The target is an 8-oxo-dGTP diphosphatase from Proteinivoraceae: MIEVCAAIIIHEGRILIAQRPEGDSLENMWEFPGGKIEEGETPEQSLRREILEELGIEIIVGDFFSENIHKYPDKEIRLRSYLCSVVDGQPTNEFHQKIIWVPVAGLAEYLFAPADIPFIRKLETFAIDVD

The starting binder is an antibody Fv: VH: QVQLQQSGAELVKPGASVKLSCKASGYSFTFLDSYWVKQRPGQGLEWIGEIDPETGDTNFNEKFKSKATLTVDKSSSTAYMQLSSLTSEDSAVYYCTRGAPFQYWGQGTLVTVSA VL: DIQMTQSPASLSVSVGETVTITCRASENIDYLLAWYQQKQGKSPQLLVYAVTNLYDGVPSRFSGSGSGTQYSLKINSLQSEDFGSYYCQHSSSHTTTFGGGTKLEIK

Folding the sequences together gives this model.
Amino acid sequence: MIEVCAAIIIHEGRILIAQRPEGDSLENMWEFPGGKIEEGETPEQSLRREILEELGIEIIVGDFFSENIHKYPDKEIRLRSYLCSVVDGQPTNEFHQKIIWVPVAGLAEYLFAPADIPFIRKLETFAIDVD
Amino acid sequence: QVQLQQSGAELVKPGASVKLSCKASGYSFTFLDSYWVKQRPGQGLEWIGEIDPETGDTNFNEKFKSKATLTVDKSSSTAYMQLSSLTSEDSAVYYCTRGAPFQYWGQGTLVTVSA
Amino acid sequence: DIQMTQSPASLSVSVGETVTITCRASENIDYLLAWYQQKQGKSPQLLVYAVTNLYDGVPSRFSGSGSGTQYSLKINSLQSEDFGSYYCQHSSSHTTTFGGGTKLEIK
Repeated sequence: MIEVCAAIIIHEGRILIAQRPEGDSLENMWEFPGGKIEEGETPEQSLRREILEELGIEIIVGDFFSENIHKYPDKEIRLRSYLCSVVDGQPTNEFHQKIIWVPVAGLAEYLFAPADIPFIRKLETFAIDVD
Repeated sequence: QVQLQQSGAELVKPGASVKLSCKASGYSFTFLDSYWVKQRPGQGLEWIGEIDPETGDTNFNEKFKSKATLTVDKSSSTAYMQLSSLTSEDSAVYYCTRGAPFQYWGQGTLVTVSA
Repeated sequence: DIQMTQSPASLSVSVGETVTITCRASENIDYLLAWYQQKQGKSPQLLVYAVTNLYDGVPSRFSGSGSGTQYSLKINSLQSEDFGSYYCQHSSSHTTTFGGGTKLEIK
């Protein structure tokens, strides 16, 4: 079981989504940015580290949003997502092919990695509050 | 509602060129590559190439590198493919699509090369 | 370049039967495999992506499987609207390759 976390970063009514990089196992598909939880990290610590590395911004990790245990052909992952907000600055793309801010209604226009799909469905049926 | 609207059928003579268009709507055109696919009558699908609408960078199936030229017009959200030095082997339906895996496809443009 | 070898090239089957279409990649393609359906006179439509994930609106009688170099699309309890052609596809940032296709004829 691989432990992974994802940041659902909300800013001005839009959600940040990212296209997985070239050479990655699910390249070209879209995801909420995040990564593998390292030994000794909490999910919050992991997300702050990953988002700083990938997007060059600092985030506040808020409420747990949802969890998906997804079975790929050769591995099983536990993906935990958190609602996040931006502390300051604009994201820079240090890792992904592309990054984009989209309203919830726009999420359906992108093909997400399978593990992320349940979060998309929940967002579409659930009002998002952001401080 | 993503839509890829392709230009109409073409009847052309051997040795000519043709320029096909694919107008995109319902998504941020510059954030997904445009792809072109060939299908001869009664045959399978062949990838021709792709273009990044933001940078103009292209990537081609080697078979089509000297046959096809891909361009975009960002202001009209339109991708173009020009086919040159047409032969009967170029008679096919040509599809545009976006992003891989291909979630949305244009309706196809029939090109008929006839003497 | 990665080659995708799809089999069989054609099938003639009855409604209610179960069909399996296979696709072999010339090298490991990880999860970058999709399946498309093309009905006569229409554009292709995405059925399955990332090997096993059904695209939205695709009936549950369709399923994808496989890993490494060997992949399959299965259609349980075939319906009359399932006839047409089926294609596997590998796509990466450098290349996109379709299988040769399988024509499914309903008898």

The site runs across three target loops, around E22 to E27, Y72 to D74 and Y110 to F112. It takes in neighbouring strand residues, including M29, W30, K98 and I100, and helical ones such as E109 and P114. The heavy chain lies over K98, I100 and Y110, the light chain covers S25 to E27 and P73, and the two meet at L111. Residues are numbered sequentially along each chain, without an antibody numbering scheme.

Every structure and verdict here is a computed prediction of the interface, and none has been checked by experiment.

## Round 1: heavy-chain G99D

Heavy-chain G99D, in CDR-H3, is predicted to be tolerated, with no real change in standing. The glycine has no steady contact, whereas the aspartate hydrogen-bonds to target Q19 and W30. Meanwhile, the backbone bond to target K98 passes from heavy-chain T30 to F31, and heavy-chain Q103 loses its bond to the target A108 backbone. Gains and losses may simply cancel, and the starting design remains the current lead.

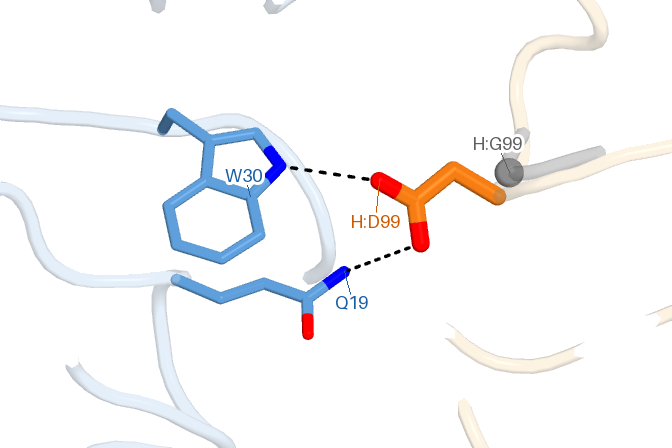
Heavy-chain G99D beside target Q19 and W30, with the old side chain gray, the new one orange and target residues blue. Here and below, any dashes link polar atoms that lie close in one sampled model; the text follows the consensus of the predictions, so the two can differ.

## Round 2: light-chain Y31K

With Y31K in CDR-L1, the antibody is far less likely to bind, by the model. The light-chain tyrosine lies against target S25, L26, Y72 and P73 and hydrogen-bonds to D74, bridging two loops. Lysine might seem a natural partner for D74, but the variant yields no reliable docked structure. A flexible, charged side chain probably cannot stand in for the ring on this partly nonpolar surface. Tyrosine stays.

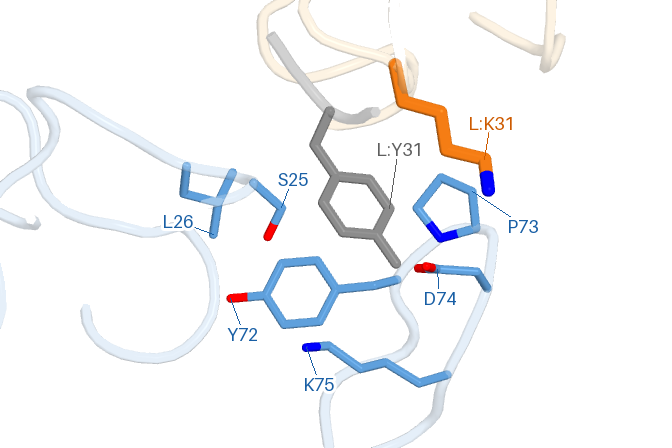
Light-chain Y31K with target S25, L26, Y72, P73 and D74.

## Round 3: heavy-chain D52L and light-chain L32W

Heavy-chain D52L together with light-chain L32W is far inferior by the score. In the current lead, the CDR-H2 aspartate forms a salt bridge with target K98, and the CDR-L1 leucine rests on target L26 and E27. The model cannot place the variant with confidence, so there are no new contacts to inspect. Losing the charge pair or crowding the loop with an indole could each be responsible, and neither replacement is kept.

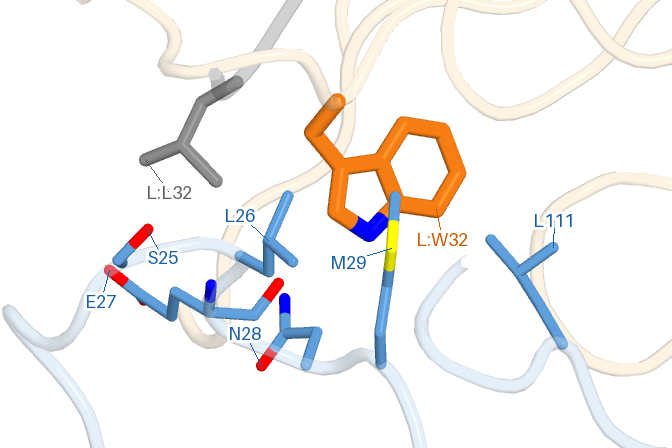
Light-chain L32W near target L26, E27, N28 and M29.

## Round 4: light-chain Y31L and Y55N

Light-chain Y31L and Y55N leave the design about level by the score. Leucine retains only target P73 from the tyrosine's broad footprint, and the CDR-L2 asparagine merely grazes target L111. Light-chain D30 and L46 also lose their packing, and heavy-chain Q103 its bond to target A108. The contacts do not explain why this costs so little, though the contrast with lysine suggests that nonpolar bulk at light-chain 31 does much of the job. The current lead is unchanged.

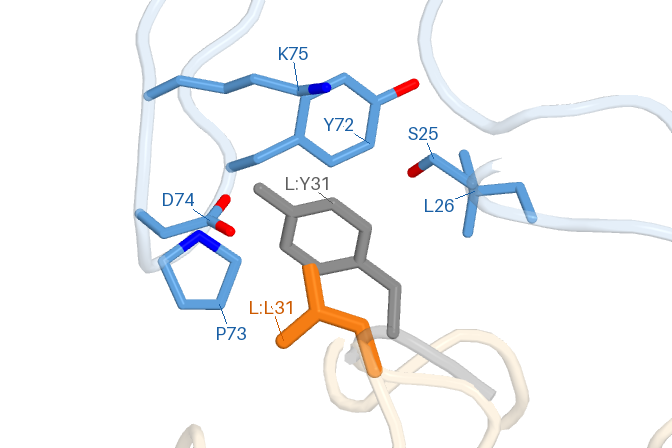
Light-chain Y31L with target S25, L26, Y72, P73 and D74.

## Round 5: heavy-chain F31K

The CDR-H1 replacement heavy-chain F31K is predicted to be advantageous. Phenylalanine and lysine both sit against target I100, so the contacts do not account for the gain. Lysine's aliphatic stem may supply enough packing while its charged tip stays in water. This variant becomes the current lead.

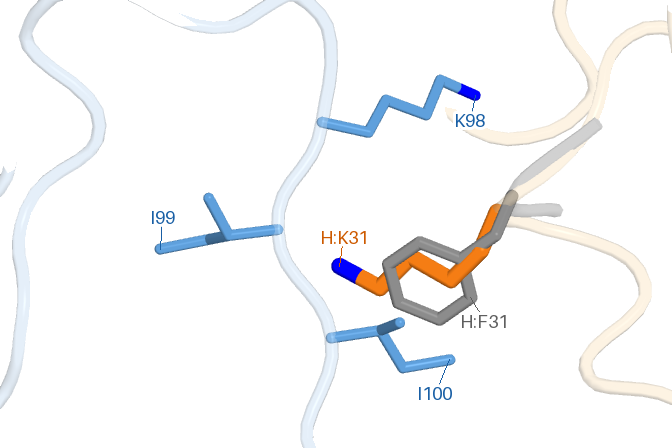
Heavy-chain F31K beside target K98, I99 and I100.

## Round 6: light-chain Y49T and T52N

Combining light-chain Y49T and T52N makes the design less likely to bind, by the model. The framework tyrosine covers target M29, L111 and P114 and hydrogen-bonds to the F112 backbone. Threonine reaches only M29, and neighbouring light-chain A50 loses its own contact there. The CDR-L2 asparagine comes closer to target P73 than its predecessor did. Uncovering the hydrophobic patch is the likelier cause of the decline, although the pair is not separated. Both are dropped.

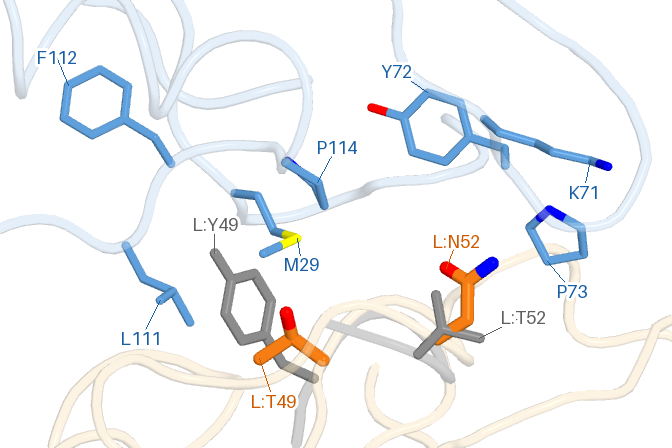
Light-chain Y49T and T52N with target M29, P73, L111, F112 and P114.

## Round 7: heavy-chain K31H and D33N

Heavy-chain K31H with D33N is superior by the score. Histidine keeps the contact with target I100 and adds a hydrogen bond to Y110, a combination that suits a small ring with polar nitrogens. The asparagine, like the aspartate before it, only brushes target K98. Light-chain Y31 loses packing against target D74 but keeps its hydrogen bond. The new bond to Y110 is a plausible source of the gain, though removing a charge may also contribute. Both replacements enter the current lead.

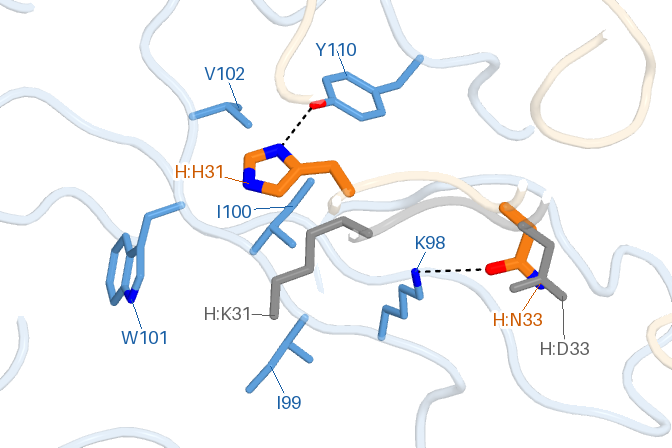
Heavy-chain K31H and D33N near target K98, I100 and Y110.

## Round 8: heavy-chain G26H and light-chain Y31H

Together, heavy-chain G26H and light-chain Y31H are predicted to be damaging. The CDR-H1 histidine packs against and hydrogen-bonds to target E109, which glycine scarcely reached. The light-chain histidine, however, holds none of the tyrosine's contacts, including a backbone-to-backbone bond with target S25. CDR-H3 also trades contacts, with heavy-chain Q103 and Y104 replacing R98 at the target E109 backbone. Losing the two-loop bridge probably outweighs the additions, and the current lead stands.

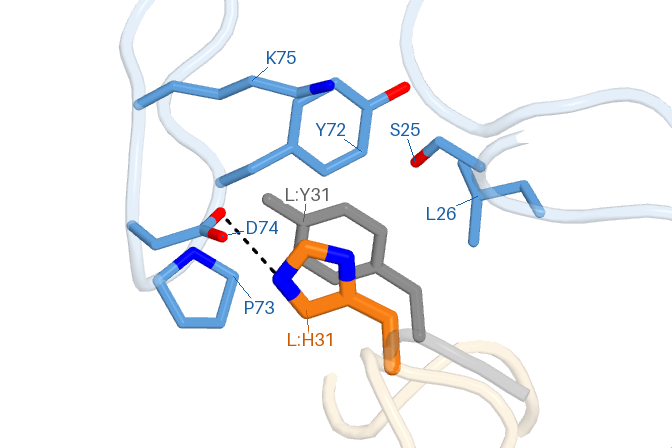
Light-chain Y31H with target S25, L26, Y72, P73 and D74.

## Round 9: light-chain N53V and S93N

A design carrying light-chain N53V and S93N is more likely to bind, by the model. In CDR-L2, valine extends the existing contact with target P114 to I117, a sensible match for that nonpolar helical surface. In CDR-L3, asparagine keeps the backbone bond to target E27 but gives up serine's other bond to E27 and its packing on E22. Heavy-chain P101 also leaves target M29. The visible gain belongs to valine, but the effects are not isolated, and both are carried forward.

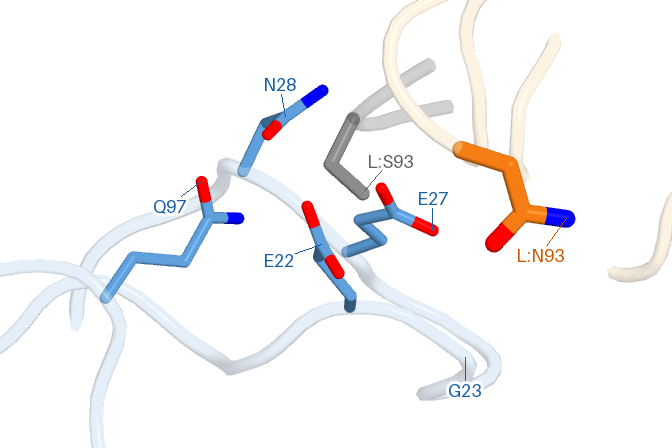
Light-chain S93N near target E22, E27, N28 and Q97.

## Round 10: heavy-chain L32W and N33T

Heavy-chain L32W plus N33T is predicted to be severely damaging. Leucine touches both target W30 and Y110, while tryptophan keeps only Y110, and threonine loses even the faint contact with target K98. Heavy-chain H31 loses its bond to Y110, and heavy-chain V2 and Q103 lose contacts at target E109 and A108. The light chain picks up contacts with target P73 and E27. A plausible reading is that the indole fits poorly and disturbs its neighbours. The pair is discarded.

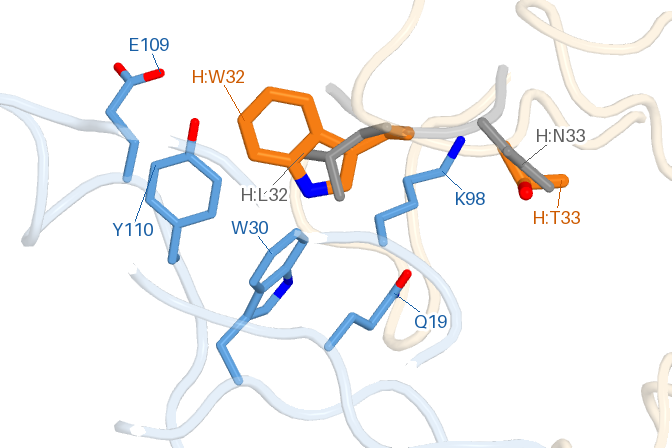
Heavy-chain L32W and N33T with target W30, K98, E109 and Y110.

## Round 11: heavy-chain A100N

On its own, heavy-chain A100N in CDR-H3 is predicted to be tolerated, neither helping nor hurting appreciably. Alanine hardly reaches target N28, whereas asparagine bonds to it through its own backbone, and light-chain N93 now bonds to it too. Other contacts look like exchanges: heavy-chain Y104 replaces R98 at the target E109 backbone, and heavy-chain P101 replaces light-chain A50 on target M29. The current lead keeps its alanine.

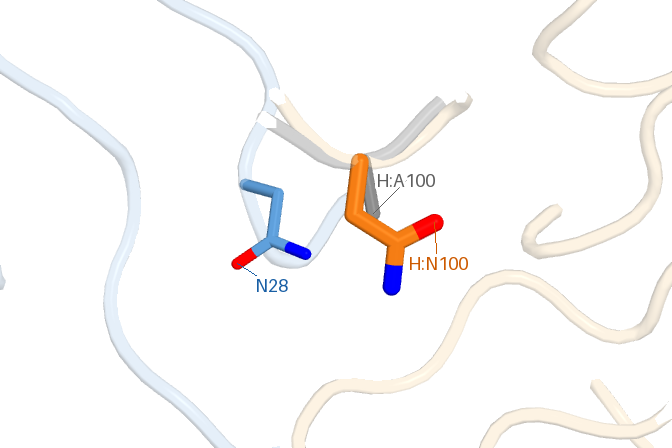
Heavy-chain A100N beside target N28.

## Round 12: heavy-chain Q103I and light-chain Y49V

The pairing of heavy-chain Q103I and light-chain Y49V is markedly inferior by the score. The CDR-H3 isoleucine keeps target L111 but loses E109 and the bond to the A108 backbone. Valine still touches target M29 and L111, but cannot make the tyrosine's bond to the F112 backbone. Three more backbone bonds disappear, at target S25, K98 and E109, while heavy-chain Y27 settles on target P103, A105 and G106. The antibody seems to shift when these two polar groups go, so hydrophobic contact alone may be insufficient here. Neither replacement is retained.

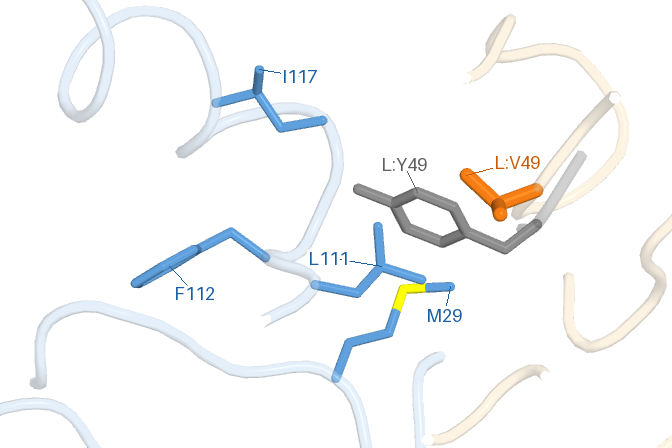
Light-chain Y49V with target M29, L111, F112 and I117.

## Round 13: heavy-chain A100N and F102S, light-chain Y55I

Heavy-chain A100N and F102S, joined by light-chain Y55I, are predicted to be advantageous. The asparagine again makes its backbone bond to target N28. Heavy-chain 102 has no steady target contact before or after, and isoleucine touches target L111 more lightly than tyrosine did. Elsewhere, heavy-chain N33 now hydrogen-bonds to target K98, and heavy-chain Y104 packs on target E109 and takes over the backbone bond from heavy-chain R98. Since A100N alone was neutral, the gain appears to need at least one of the others, perhaps through a reseating of CDR-H3. All three join the current lead.

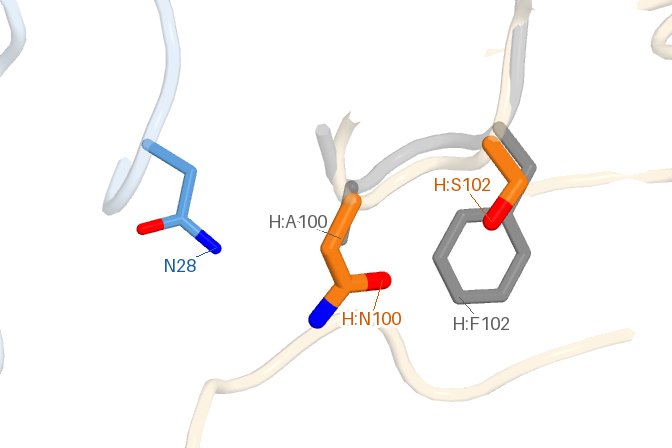
Heavy-chain A100N and F102S with target N28.

## Round 14: heavy-chain H31W and light-chain Y31Q

Introducing heavy-chain H31W and light-chain Y31Q gives a design that is inferior by the score. Tryptophan keeps target I100 but loses both the packing and the hydrogen bond at Y110. Glutamine retains only target P73. Heavy-chain T30 and N33 lose their bonds to target K98, light-chain D30 leaves target S25, and heavy-chain Y27 again moves onto the target P103 to G106 stretch. Either replacement could be responsible, and the current lead holds.

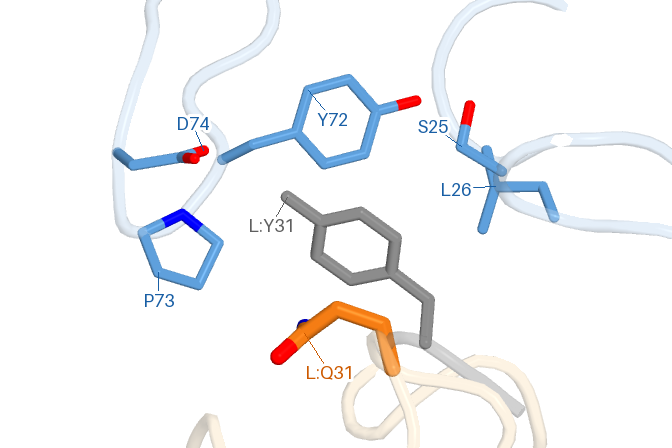
Light-chain Y31Q with target S25, L26, Y72, P73 and D74.

## Round 15: heavy-chain L32V, light-chain Y31N and S91R

With heavy-chain L32V and light-chain Y31N and S91R, the antibody is much less likely to bind, by the model. Valine keeps target Y110 but loses W30, and asparagine only skims target P73. The CDR-L3 arginine packs on target N28, which serine barely reached, and forms salt bridges with E22 and E27. Heavy-chain H31 loses its packing on target Y110, and heavy-chain Y104 cedes the target E109 backbone to R98. The new charge pairs apparently cannot make up for the lost packing, and all three are left out.

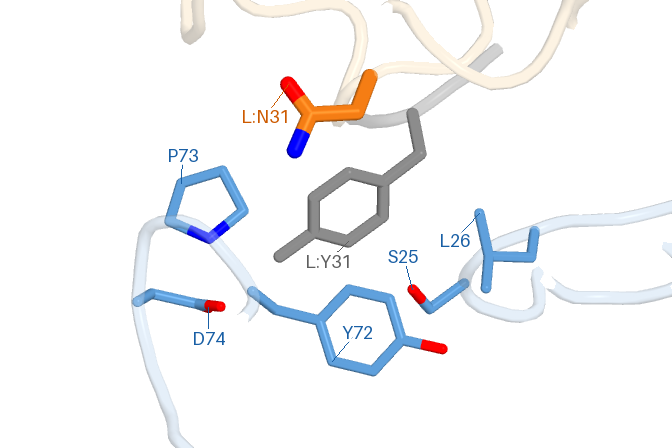
Light-chain Y31N with target S25, L26, Y72, P73 and D74.

## What this target wants

The best design is the one from round 13: VH: QVQLQQSGAELVKPGASVKLSCKASGYSFTHLNSYWVKQRPGQGLEWIGEIDPETGDTNFNEKFKSKATLTVDKSSSTAYMQLSSLTSEDSAVYYCTRGNPSQYWGQGTLVTVSA VL: DIQMTQSPASLSVSVGETVTITCRASENIDYLLAWYQQKQGKSPQLLVYAVTVLIDGVPSRFSGSGSGTQYSLKINSLQSEDFGSYYCQHSSNHTTTFGGGTKLEIK

It differs from the start by heavy-chain F31H, D33N, A100N and F102S and light-chain N53V, Y55I and S93N. It is far superior by the score, and its interface is predicted with confidence.

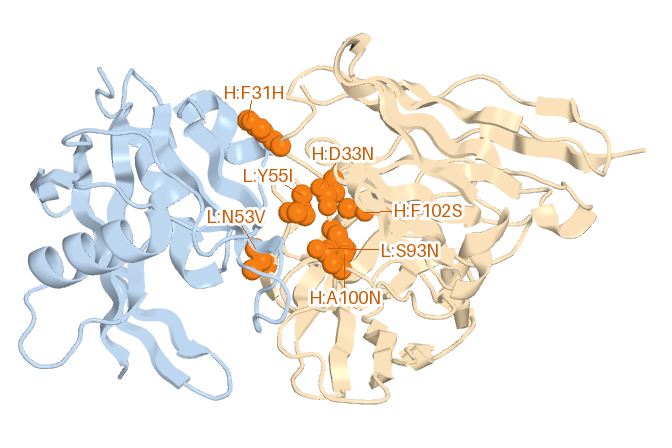
The whole final complex, with the target pale blue, the binder pale orange and the side chains that differ from the start as orange spheres.

On the light chain, the predictions favor tyrosine at 31, bridging the target S25 and P73 loops. Leucine is the only substitute that holds level, and every design with a charged or polar replacement there falls back. They also favor tyrosine at 49, covering target M29 and L111 while bonding to the F112 backbone, and valine at 53 suits target P114 and I117. In the final model, polar light-chain residues 92 to 94 bond to target E22 and E27, and light-chain D56 pairs with target R121.

On the heavy chain, the predictions favor histidine at 31 for target I100 and Y110, and leucine at 32 for W30 and Y110. Heavy-chain T30, N33 and D52 give target K98 its polar partners, while CDR-H3 covers L111 and bonds to N28 and the E109 backbone. Heavy-chain E50 remains close to the like-charged target E22, a possible liability that goes untested.

The predictions argue against shrinking light-chain Y49, resizing heavy-chain L32, putting tryptophan at heavy-chain 31 or light-chain 32, and making heavy-chain D52 or Q103 nonpolar, though all these warnings come from combined replacements. Added hydrogen bonds and salt bridges bring no predicted gain in the rounds where the ring at light-chain 31 is given up alongside them.